# Editing a minibinder against a Chloroflexota copper chaperone

The starting design was a helical minibinder of 79 residues, modelled against a copper chaperone from Chloroflexota, or possibly one domain of that protein.

Target sequence: MQKTFTIPTISCNHCLMSIKRELKFVDGVDYIDGHVEAKTVLVSYTSDAALDQARAALAEAGYAPTN

Starting design: SISKREAVEKIVSAILLLLKGKGDRENKSLIKNVLKEMPAREAIEALEEVRRKLMKAGLSEEDKAVIARFIARLIRKAA

Modelled complex:
Amino acid sequence: MQKTFTIPTISCNHCLMSIKRELKFVDGVDYIDGHVEAKTVLVSYTSDAALDQARAALAEAGYAPTN
Amino acid sequence: SISKREAVEKIVSAILLLLKGKGDRENKSLIKNVLKEMPAREAIEALEEVRRKLMKAGLSEEDKAVIARFIARLIRKAA
């Protein structure tokens, strides 16, 4: 299952690197791709619970998705 | 059963491997399984010791922050 997060605080490639690093420590979620200009990150996930955990982890790191 | 000392050693090693991008799936599973073998109070104590050890390991501030957030989430789930 895949989800595209919109993350308004993305401003540069370092932001994408930080998001990728944060998601490494979330069980059931994998980083696929990111786009600075669109302010989006594509992830794969194994369950709705894993996706919720990813959203929470990103929010704690300052990268709260709007969706 | 697993001792608190053994649990701490296994979790520290797994987190360091995750930082290096080695065996991500296996190391995430190892951490979950080790914590499942312990009562909640012992799991929390082990995680607090893991945090103390990793904060002294000479890691970058960015790695420390990610690890601290990860450990805090694990403690909340165990509580």
């Amino acid at each position: 299952m895949q989800k595209t997060f919109t993350i308004p605080t993305i401003s540069c490639n370092h932001c994408l690197m930080s998001i990728k690093r944060e998601l490494k420590f979330v069980d059931g979620v994998d980083y696929i791709d990111g786009h600075v200009e669109a302010k989006t990150v594509l992830v794969s996930y194994t369950s709705d619970a894993a996706l919720d955990q990813a959203r929470a982890a990103l929010a704690e790191a300052g990268y709260a998705p709007t969706n | 059963s697993i001792s608190k000392r053994e649990a701490v050693e296994k979790i520290v090693s797994a987190i360091l491997l995750l930082l290096k991008g080695k065996g991500d799936r296996e190391n995430k599973s190892l951490i979950k399984n080790v914590l499942k073998e312990m009562p909640a109070r012992e799991a929390i104590e082990a995680l607090e010791e893991v945090r103390r050890k990793l904060m002294k390991a000479g890691l970058s501030e960015e790695d420390k922050a990610v690890i601290a957030r990860f450990i805090a989430r694990l403690i909340r789930k165990a509580a």

All structures and outcomes described here were computed, and none was measured.

The binder's Leu18 and Leu19, in helix 1, and Val66 and Phe70, in helix 4, gathered around Phe25 on a target helix. Binder helix 2 met the target's Lys24 and the loop beyond it, while charged residues of helix 4 paired with the target's Arg21, Glu22 and Glu60. Each variant was built on the best design so far, called the baseline, and replaced it only if predicted to bind better.

## Lys32→Glu/Arg76→Gly

The binder's Lys32, in helix 2, formed a salt bridge with target Asp27, and Arg76, in helix 4, formed one with target Glu60. Scored against the target, this variant showed a predicted loss in affinity. Glu32 put a negative charge beside Asp27, and Gly76 made no lasting contact. Either the repulsion or the missing bridges could explain the loss.

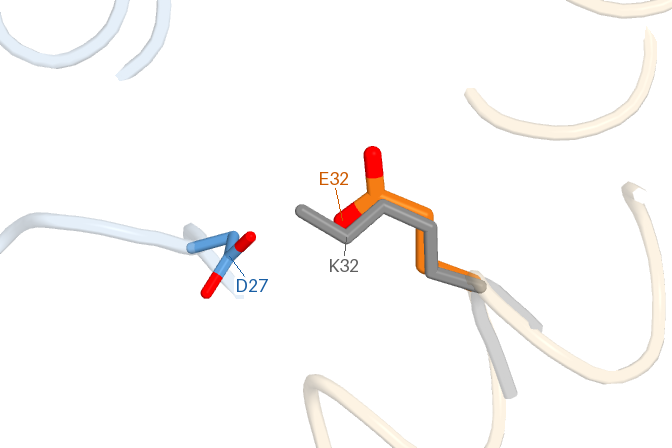
Lys32→Glu beside target Asp27, with the old side chain in gray, the new in orange and target residues in blue. Each close-up shows one of several predicted models, with close polar atoms joined by dashes; the text follows the consensus of the predictions, so the two can differ.

## Gly21→Asp/Lys28→Arg

The binder's Gly21, in a loop, only grazed target Lys24. Lys28, in helix 2, hydrogen-bonded to the backbone of target Lys24 and Val26. These edits likely made a tighter binder, and the variant became the baseline. Asp21 took over a salt bridge to Lys24 from the binder's Asp24. Arg28 kept the Lys24 backbone bond and paired with target Asp27 and Asp30, probably helped by its broad guanidinium group. Either edit may have supplied the gain.

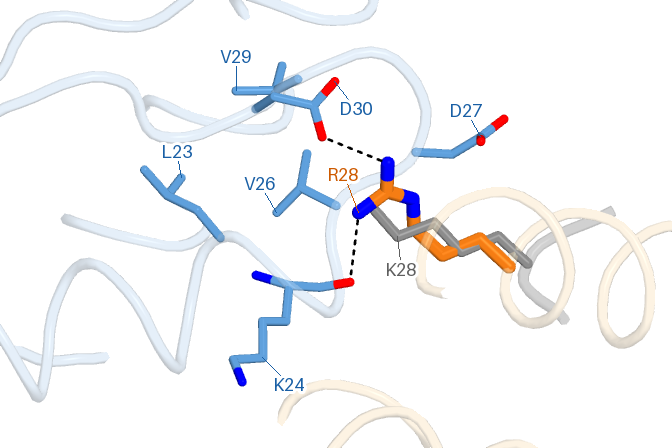
Lys28→Arg with target Lys24, Val26, Asp27 and Asp30.

## Leu18→Asn/Phe70→Val

The binder's Leu18 and Phe70 both rested against target Phe25. Predicted binding with these edits worsened sharply. Both replacements still touched the ring, and Asn18 added a hydrogen bond to the target's Lys24 backbone. That bond may have been poor compensation for placing a polar amide in a hydrophobic cluster, though Val70 could also have contributed.

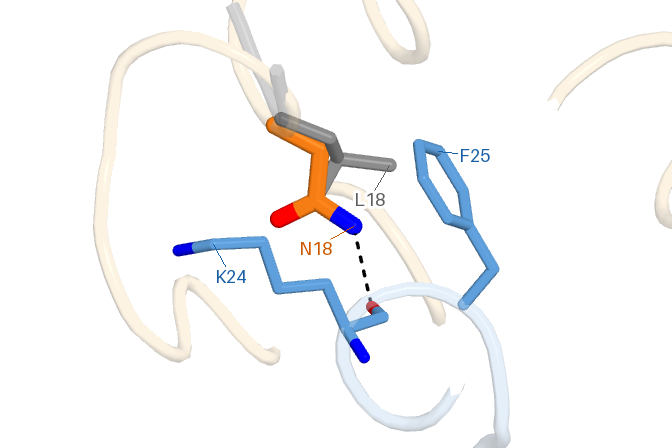
Leu18→Asn with target Lys24 and Phe25.

## Asp21→Gln/Asp24→Gln/Val66→Met

The binder's Asp21 paired with target Lys24, which Asp24 only brushed, and Val66 lay against target Arg21, Glu22 and Phe25. In this mutant, modelled target binding was greatly diminished. No reliable complex emerged, so new contacts could not be read. Removing both acids near Lys24 and lengthening residue 66 were each plausible causes.

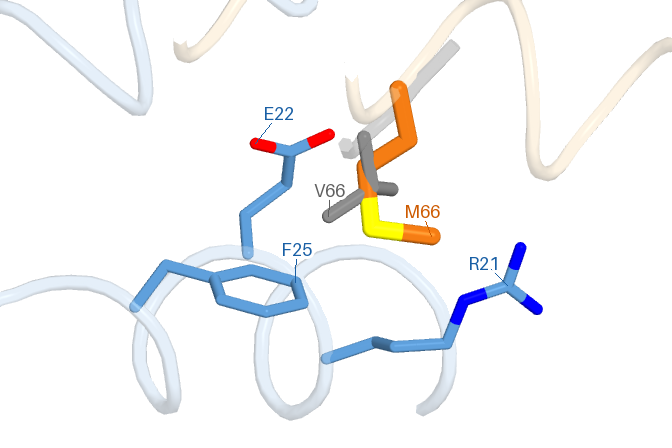
Val66→Met with target Arg21, Glu22 and Phe25.

## Asp24→Tyr/Arg73→Lys

The binder's Asp24 made only glancing contact with target Lys24, while Arg73, in helix 4, hydrogen-bonded to the target's Phe25 backbone. The variant showed a large predicted loss in affinity, and its placement was uncertain. Tyrosine may have been too bulky, or lysine a poor substitute for arginine's reach and hydrogen bonding.

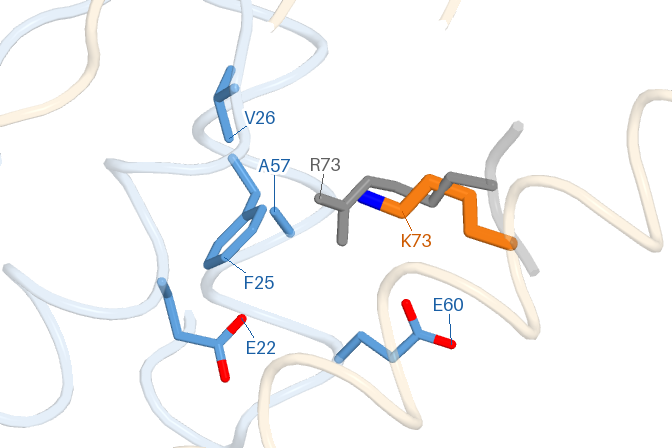
Arg73→Lys with target Glu22, Phe25 and Glu60.

## Arg28→Tyr/Phe70→Leu

The binder's Arg28 engaged the target's Lys24 backbone, Asp27 and Asp30, and Phe70 touched target Phe25. The pair likely made a much looser binder, with no dependable binding arrangement. Leucine remained hydrophobic, whereas tyrosine could form no salt bridges, which made position 28 the more obvious suspect.

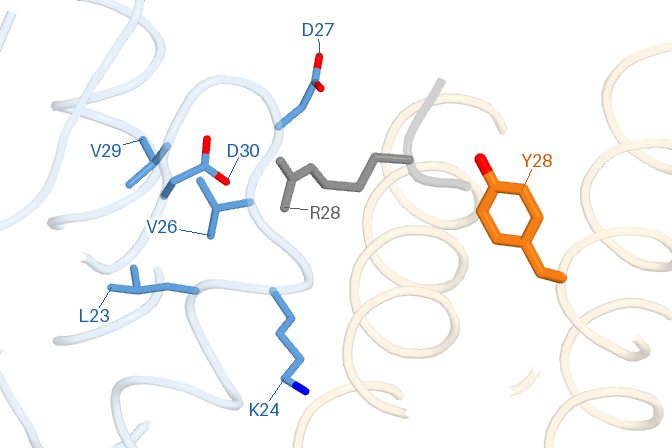
Arg28→Tyr, overlaid on the baseline complex, with target Lys24, Asp27 and Asp30.

## Arg28→Tyr/Arg69→Lys

The same edit at binder position 28 came with one at Arg69, in helix 4, which paired with target Glu22 and lay across target Glu60 and Ala61. Computed binding worsened greatly. Tyr28 hydrogen-bonded to the target backbone from Lys24 to Val26 but lacked the salt bridges. Lys69 kept the Glu22 bridge and lost the packing. Each replacement did only part of arginine's job, which probably accounted for the decline.

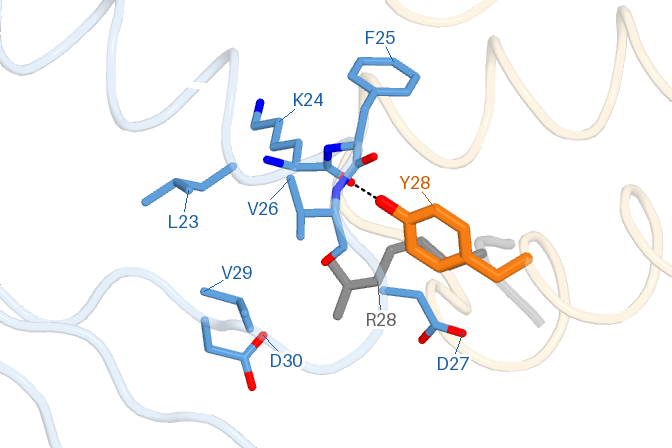
Arg28→Tyr with target Lys24, Phe25, Val26 and Asp27.

## Arg69→Leu/Phe70→Trp

The binder's Arg69 spanned target Glu22, Glu60 and Ala61, and its neighbour Phe70 met target Phe25. Predicted target binding was severely diminished in this mutant, which could not be placed reliably. Leucine offered the target's acids no counter-charge, and tryptophan may have crowded Phe25.

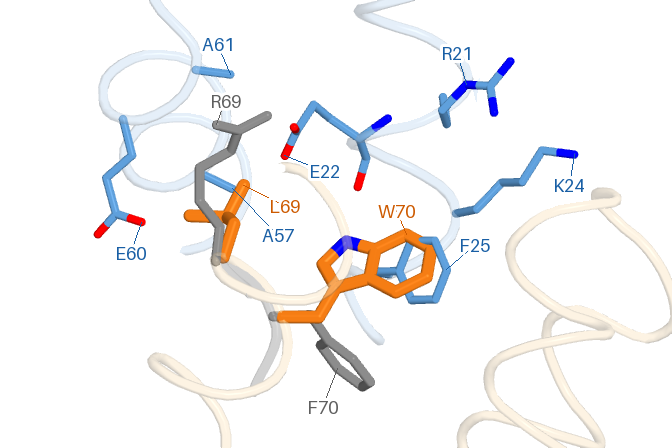
Arg69→Leu/Phe70→Trp, overlaid on the baseline complex, with target Glu22, Phe25, Glu60 and Ala61.

## Asp24→Leu/Phe70→Ala

The binder's Asp24 sat at the fringe of target Lys24, and Phe70 lay against target Phe25. The variant showed a predicted gain in affinity and became the baseline. Leu24 only grazed target Asp30, and Ala70 still touched Phe25. Elsewhere, the binder's Leu19 backbone gained a hydrogen bond to target Lys24, and Arg28 gained one to the target's Leu23 backbone, while Arg73 lost its bond to Phe25. The binder may have settled into a better fit, although neither edit was tested alone.

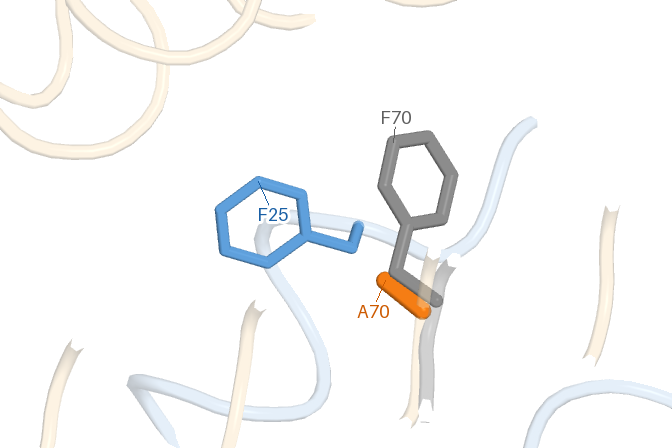
Phe70→Ala with target Phe25.

## Arg28→Trp/Glu62→Thr

The binder's Arg28 now bonded to the backbone of target Leu23, Lys24, Val26 and Val29 and paired with Asp30. Glu62, in helix 4, hydrogen-bonded to target His14 and paired with Arg21. These edits likely made a far looser binder. Trp28 merely leaned on target Phe25 and Asp27, and Thr62 on Arg21. Nonpolar contact apparently could not replace the lost polar network.

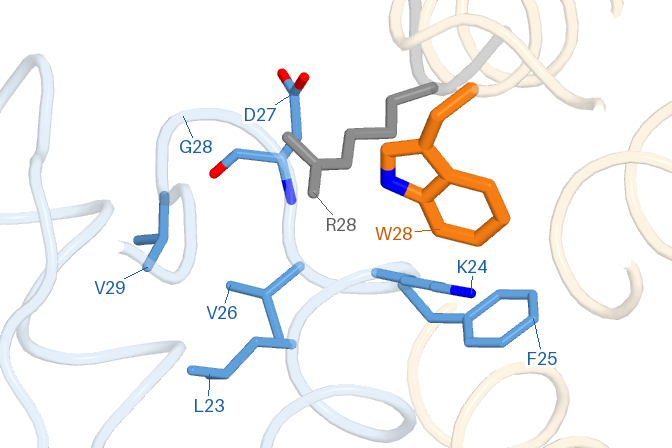
Arg28→Trp with target Lys24, Phe25, Val26 and Asp27.

## Arg28→Lys/Asp63→Lys

The binder's Arg28 held the target backbone and Asp30, while Asp63, in helix 4, paired with target Arg21. Modelled binding worsened. Lys28 preserved the Asp30 bridge and the backbone bonds except that to target Lys24. Lys63 touched Arg21 but now shared its charge. Lysine's partial mimicry of arginine may explain why this loss was milder than those involving aromatic residues at position 28.

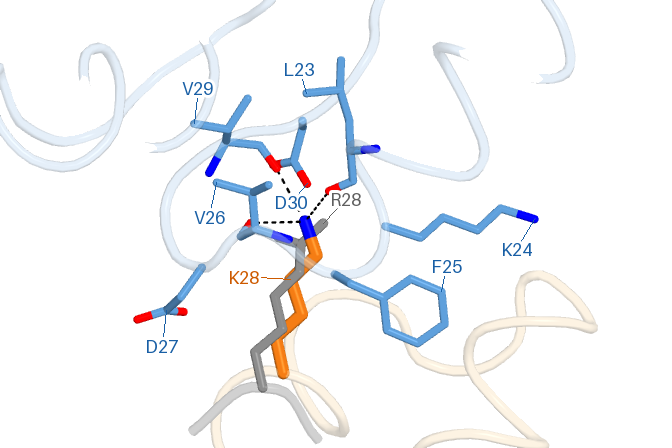
Arg28→Lys with target Leu23, Val26, Val29 and Asp30.

## Asp21→Thr/Ala70→Asp

The binder's Asp21 paired with target Lys24, and Ala70 sat against target Phe25. In this mutant, predicted binding was greatly diminished, and no convincing complex formed. Threonine could not keep the salt bridge, and a carboxylate beside an aromatic ring would probably be costly to strip of water.

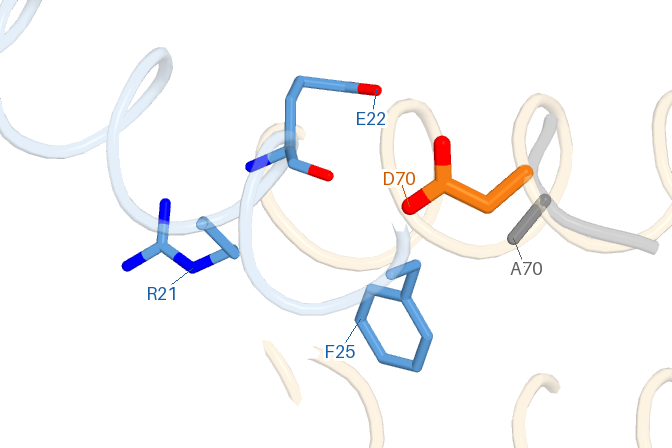
Ala70→Asp, overlaid on the baseline complex, with target Arg21, Glu22 and Phe25.

## Ile15→Met/Arg69→Gln

The binder's Ile15, in helix 1, touched target Phe25, and Arg69 engaged target Glu22, Glu60 and Ala61. The variant showed a large computed loss in affinity. Met15 kept the ring contact, but Gln69 scarcely reached any of arginine's partners. The shorter, neutral side chain at position 69 was the likelier cause.

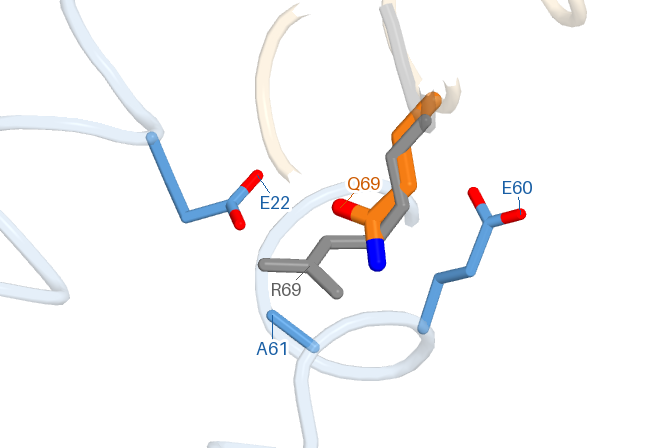
Arg69→Gln with target Glu22, Glu60 and Ala61.

## Asp21→Glu/Val66→Glu

The binder's Asp21 paired with target Lys24, and Val66 nestled against target Arg21, Glu22 and Phe25. The edits likely made a much looser binder, whose position was unresolved. Glu21 conserved the charge, though with a longer reach. Glu66 brought an acid close to Glu22 and the Phe25 ring, probably the more disruptive change.

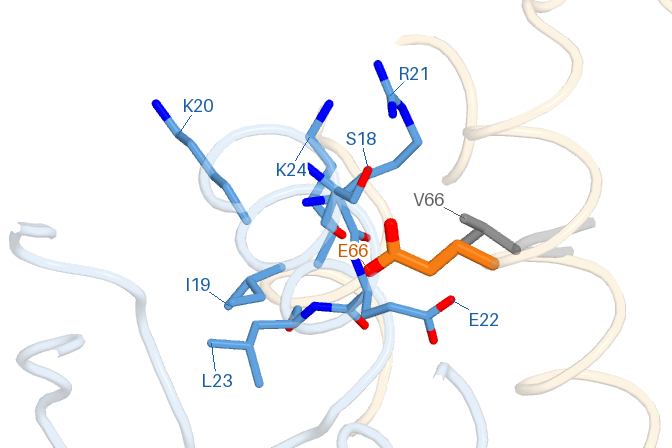
Val66→Glu, overlaid on the baseline complex, with target Arg21 and Glu22.

## Leu18→Tyr/Leu19→Gly/Arg73→Tyr

The binder's Leu18 and Leu19 flanked target Phe25, with the Leu19 backbone also bonding to target Lys24. Arg73 paired with target Glu22 and Glu60 and touched Ala57. Predicted binding worsened drastically, leaving no trustworthy structure. Reshaping the Phe25 cluster, weakening helix 1 with glycine and removing a positive charge could each have contributed.

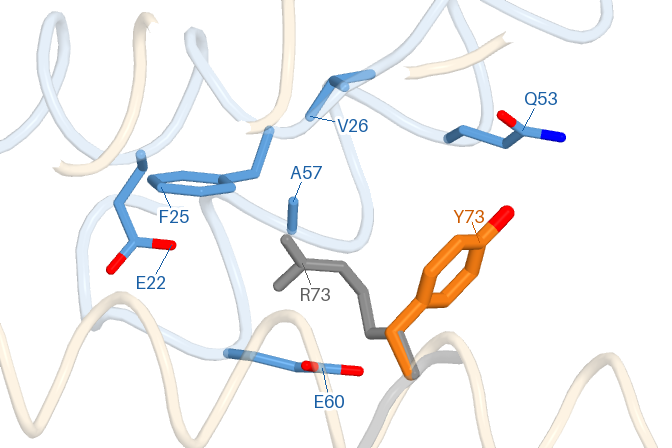
Arg73→Tyr, overlaid on the baseline complex, with target Glu22, Ala57 and Glu60.

## Leu18→Tyr/Asp63→Tyr/Val66→Glu

The binder's Leu18 touched target Phe25, Asp63 paired with target Arg21, and Val66 contacted Arg21, Glu22 and Phe25. Modelled target binding was much diminished, and the mutant found no well-defined position. Tyr18 and Glu66 had each appeared in another heavy loss, suggesting that bulk or charge near Phe25 was unwelcome, but the missing acid at position 63 could also have mattered.

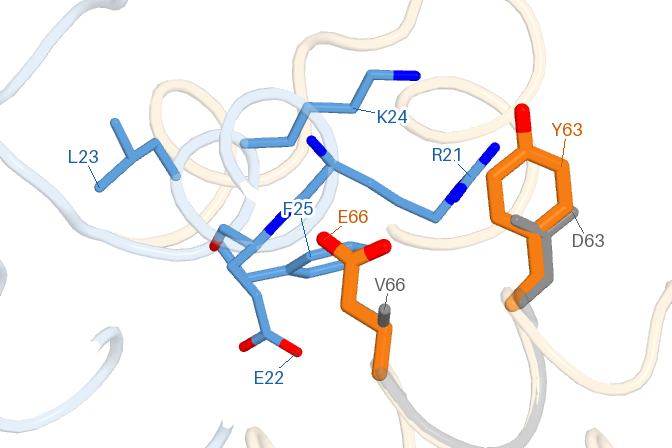
Asp63→Tyr/Val66→Glu, overlaid on the baseline complex, with target Arg21, Glu22 and Phe25.

## Leu18→Ile/Gly58→Pro/Val66→Ala

The binder's Leu18 and Val66 both met target Phe25, with Val66 also touching Arg21 and Glu22. Gly58, in a loop, had no persistent target contact. The variant showed a predicted gain in affinity and became the baseline. Ile18 contacted target Lys24 as well as Phe25, Ala66 touched only Arg21, and Pro58 stayed clear. The binder's Arg69 added packing against Glu22, while Glu62 lost its bridge to Arg21. Alanine may have eased the fit, or proline stiffened the loop, but the contacts did not settle which edit helped.

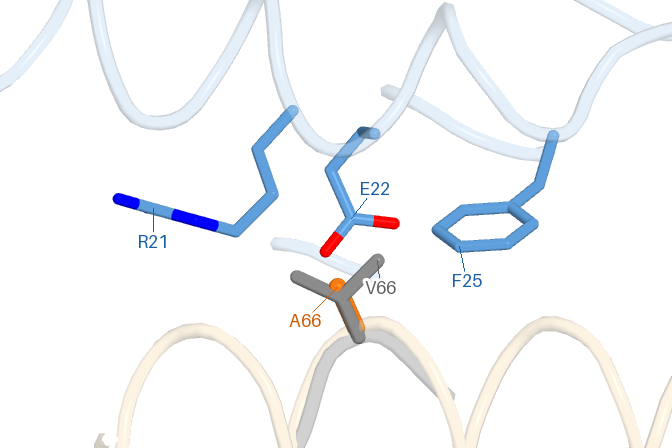
Val66→Ala with target Arg21, Glu22 and Phe25.

## Leu19→Phe/Glu62→Phe

The binder's Leu19 touched target Phe25 and bonded through its backbone to target Lys24, and Glu62 lay against target Arg21. These edits likely made a far looser binder. Phe19 contacted Arg21 and Phe25 but lost the backbone bond, and Phe62 touched Arg21 and target His14. The rings reached additional residues, yet may have disturbed the seating of the helices.

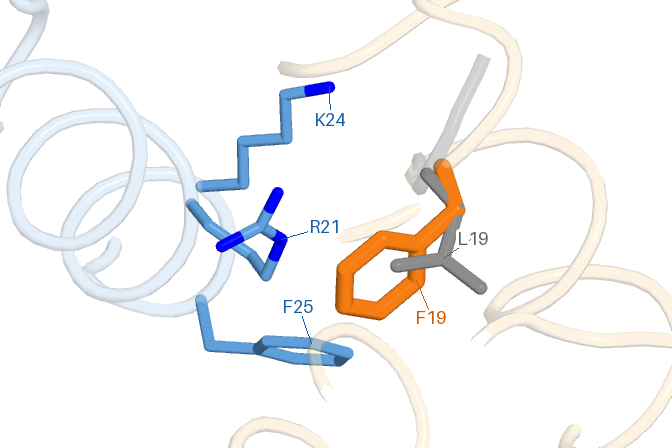
Leu19→Phe with target Arg21, Lys24 and Phe25.

## Asp21→Ala/Asp63→Leu

The binder's Asp21 and Asp63 formed salt bridges with target Lys24 and Arg21, respectively. Predicted binding worsened greatly, and no credible complex was obtained. Neither replacement could pair with a positive charge, suggesting that at least one of these bridges was important.

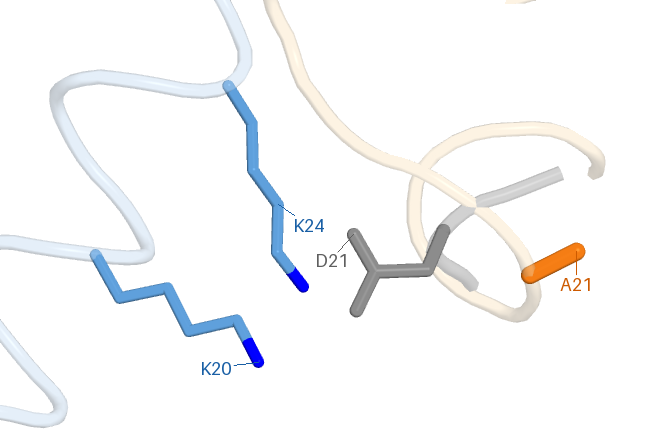
Asp21→Ala, overlaid on the baseline complex, with target Lys20 and Lys24.

## The final design

The best design carried Leu18→Ile/Gly21→Asp/Asp24→Leu/Lys28→Arg/Gly58→Pro/Val66→Ala/Phe70→Ala. It was predicted to bind far better than the start, with a confidently modelled interface.

Final sequence: SISKREAVEKIVSAILLILKDKGLRENRSLIKNVLKEMPAREAIEALEEVRRKLMKAPLSEEDKAAIARAIARLIRKAA

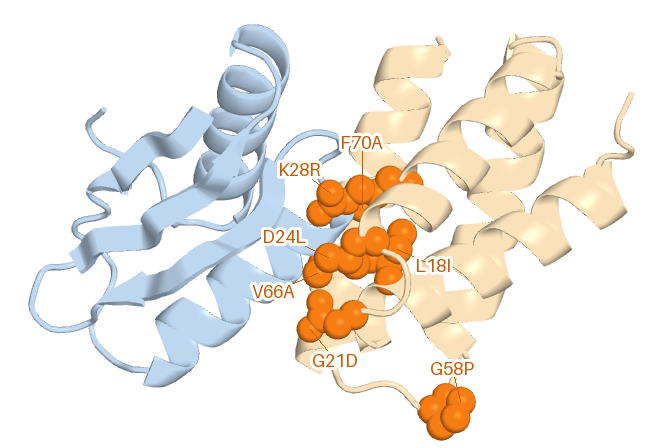
The final complex, with the target in pale blue, the binder in pale orange and side chains that differ from the start as orange spheres.

## What the target asks of a binder

Because edits always came in groups, these preferences are inferences. The predictions favored surrounding target Phe25 with aliphatic side chains: isoleucine at binder positions 15 and 18, leucine at 19 and alanine at 70, with another alanine at 66 against target Arg21.

Around this cluster they favored complementary charges. Binder Asp21 and Asp63 answered target Lys24 and Arg21, Lys32 met target Asp27, and arginines at 69, 73 and 76 faced target Glu22 and Glu60. Arginine suited binder position 28, where it gripped the target backbone and paired with Asp30.

The predictions argued against introducing aromatic or polar side chains around Phe25, removing or reversing the paired charges, and replacing the arginines at 28, 69 or 73, even with lysine.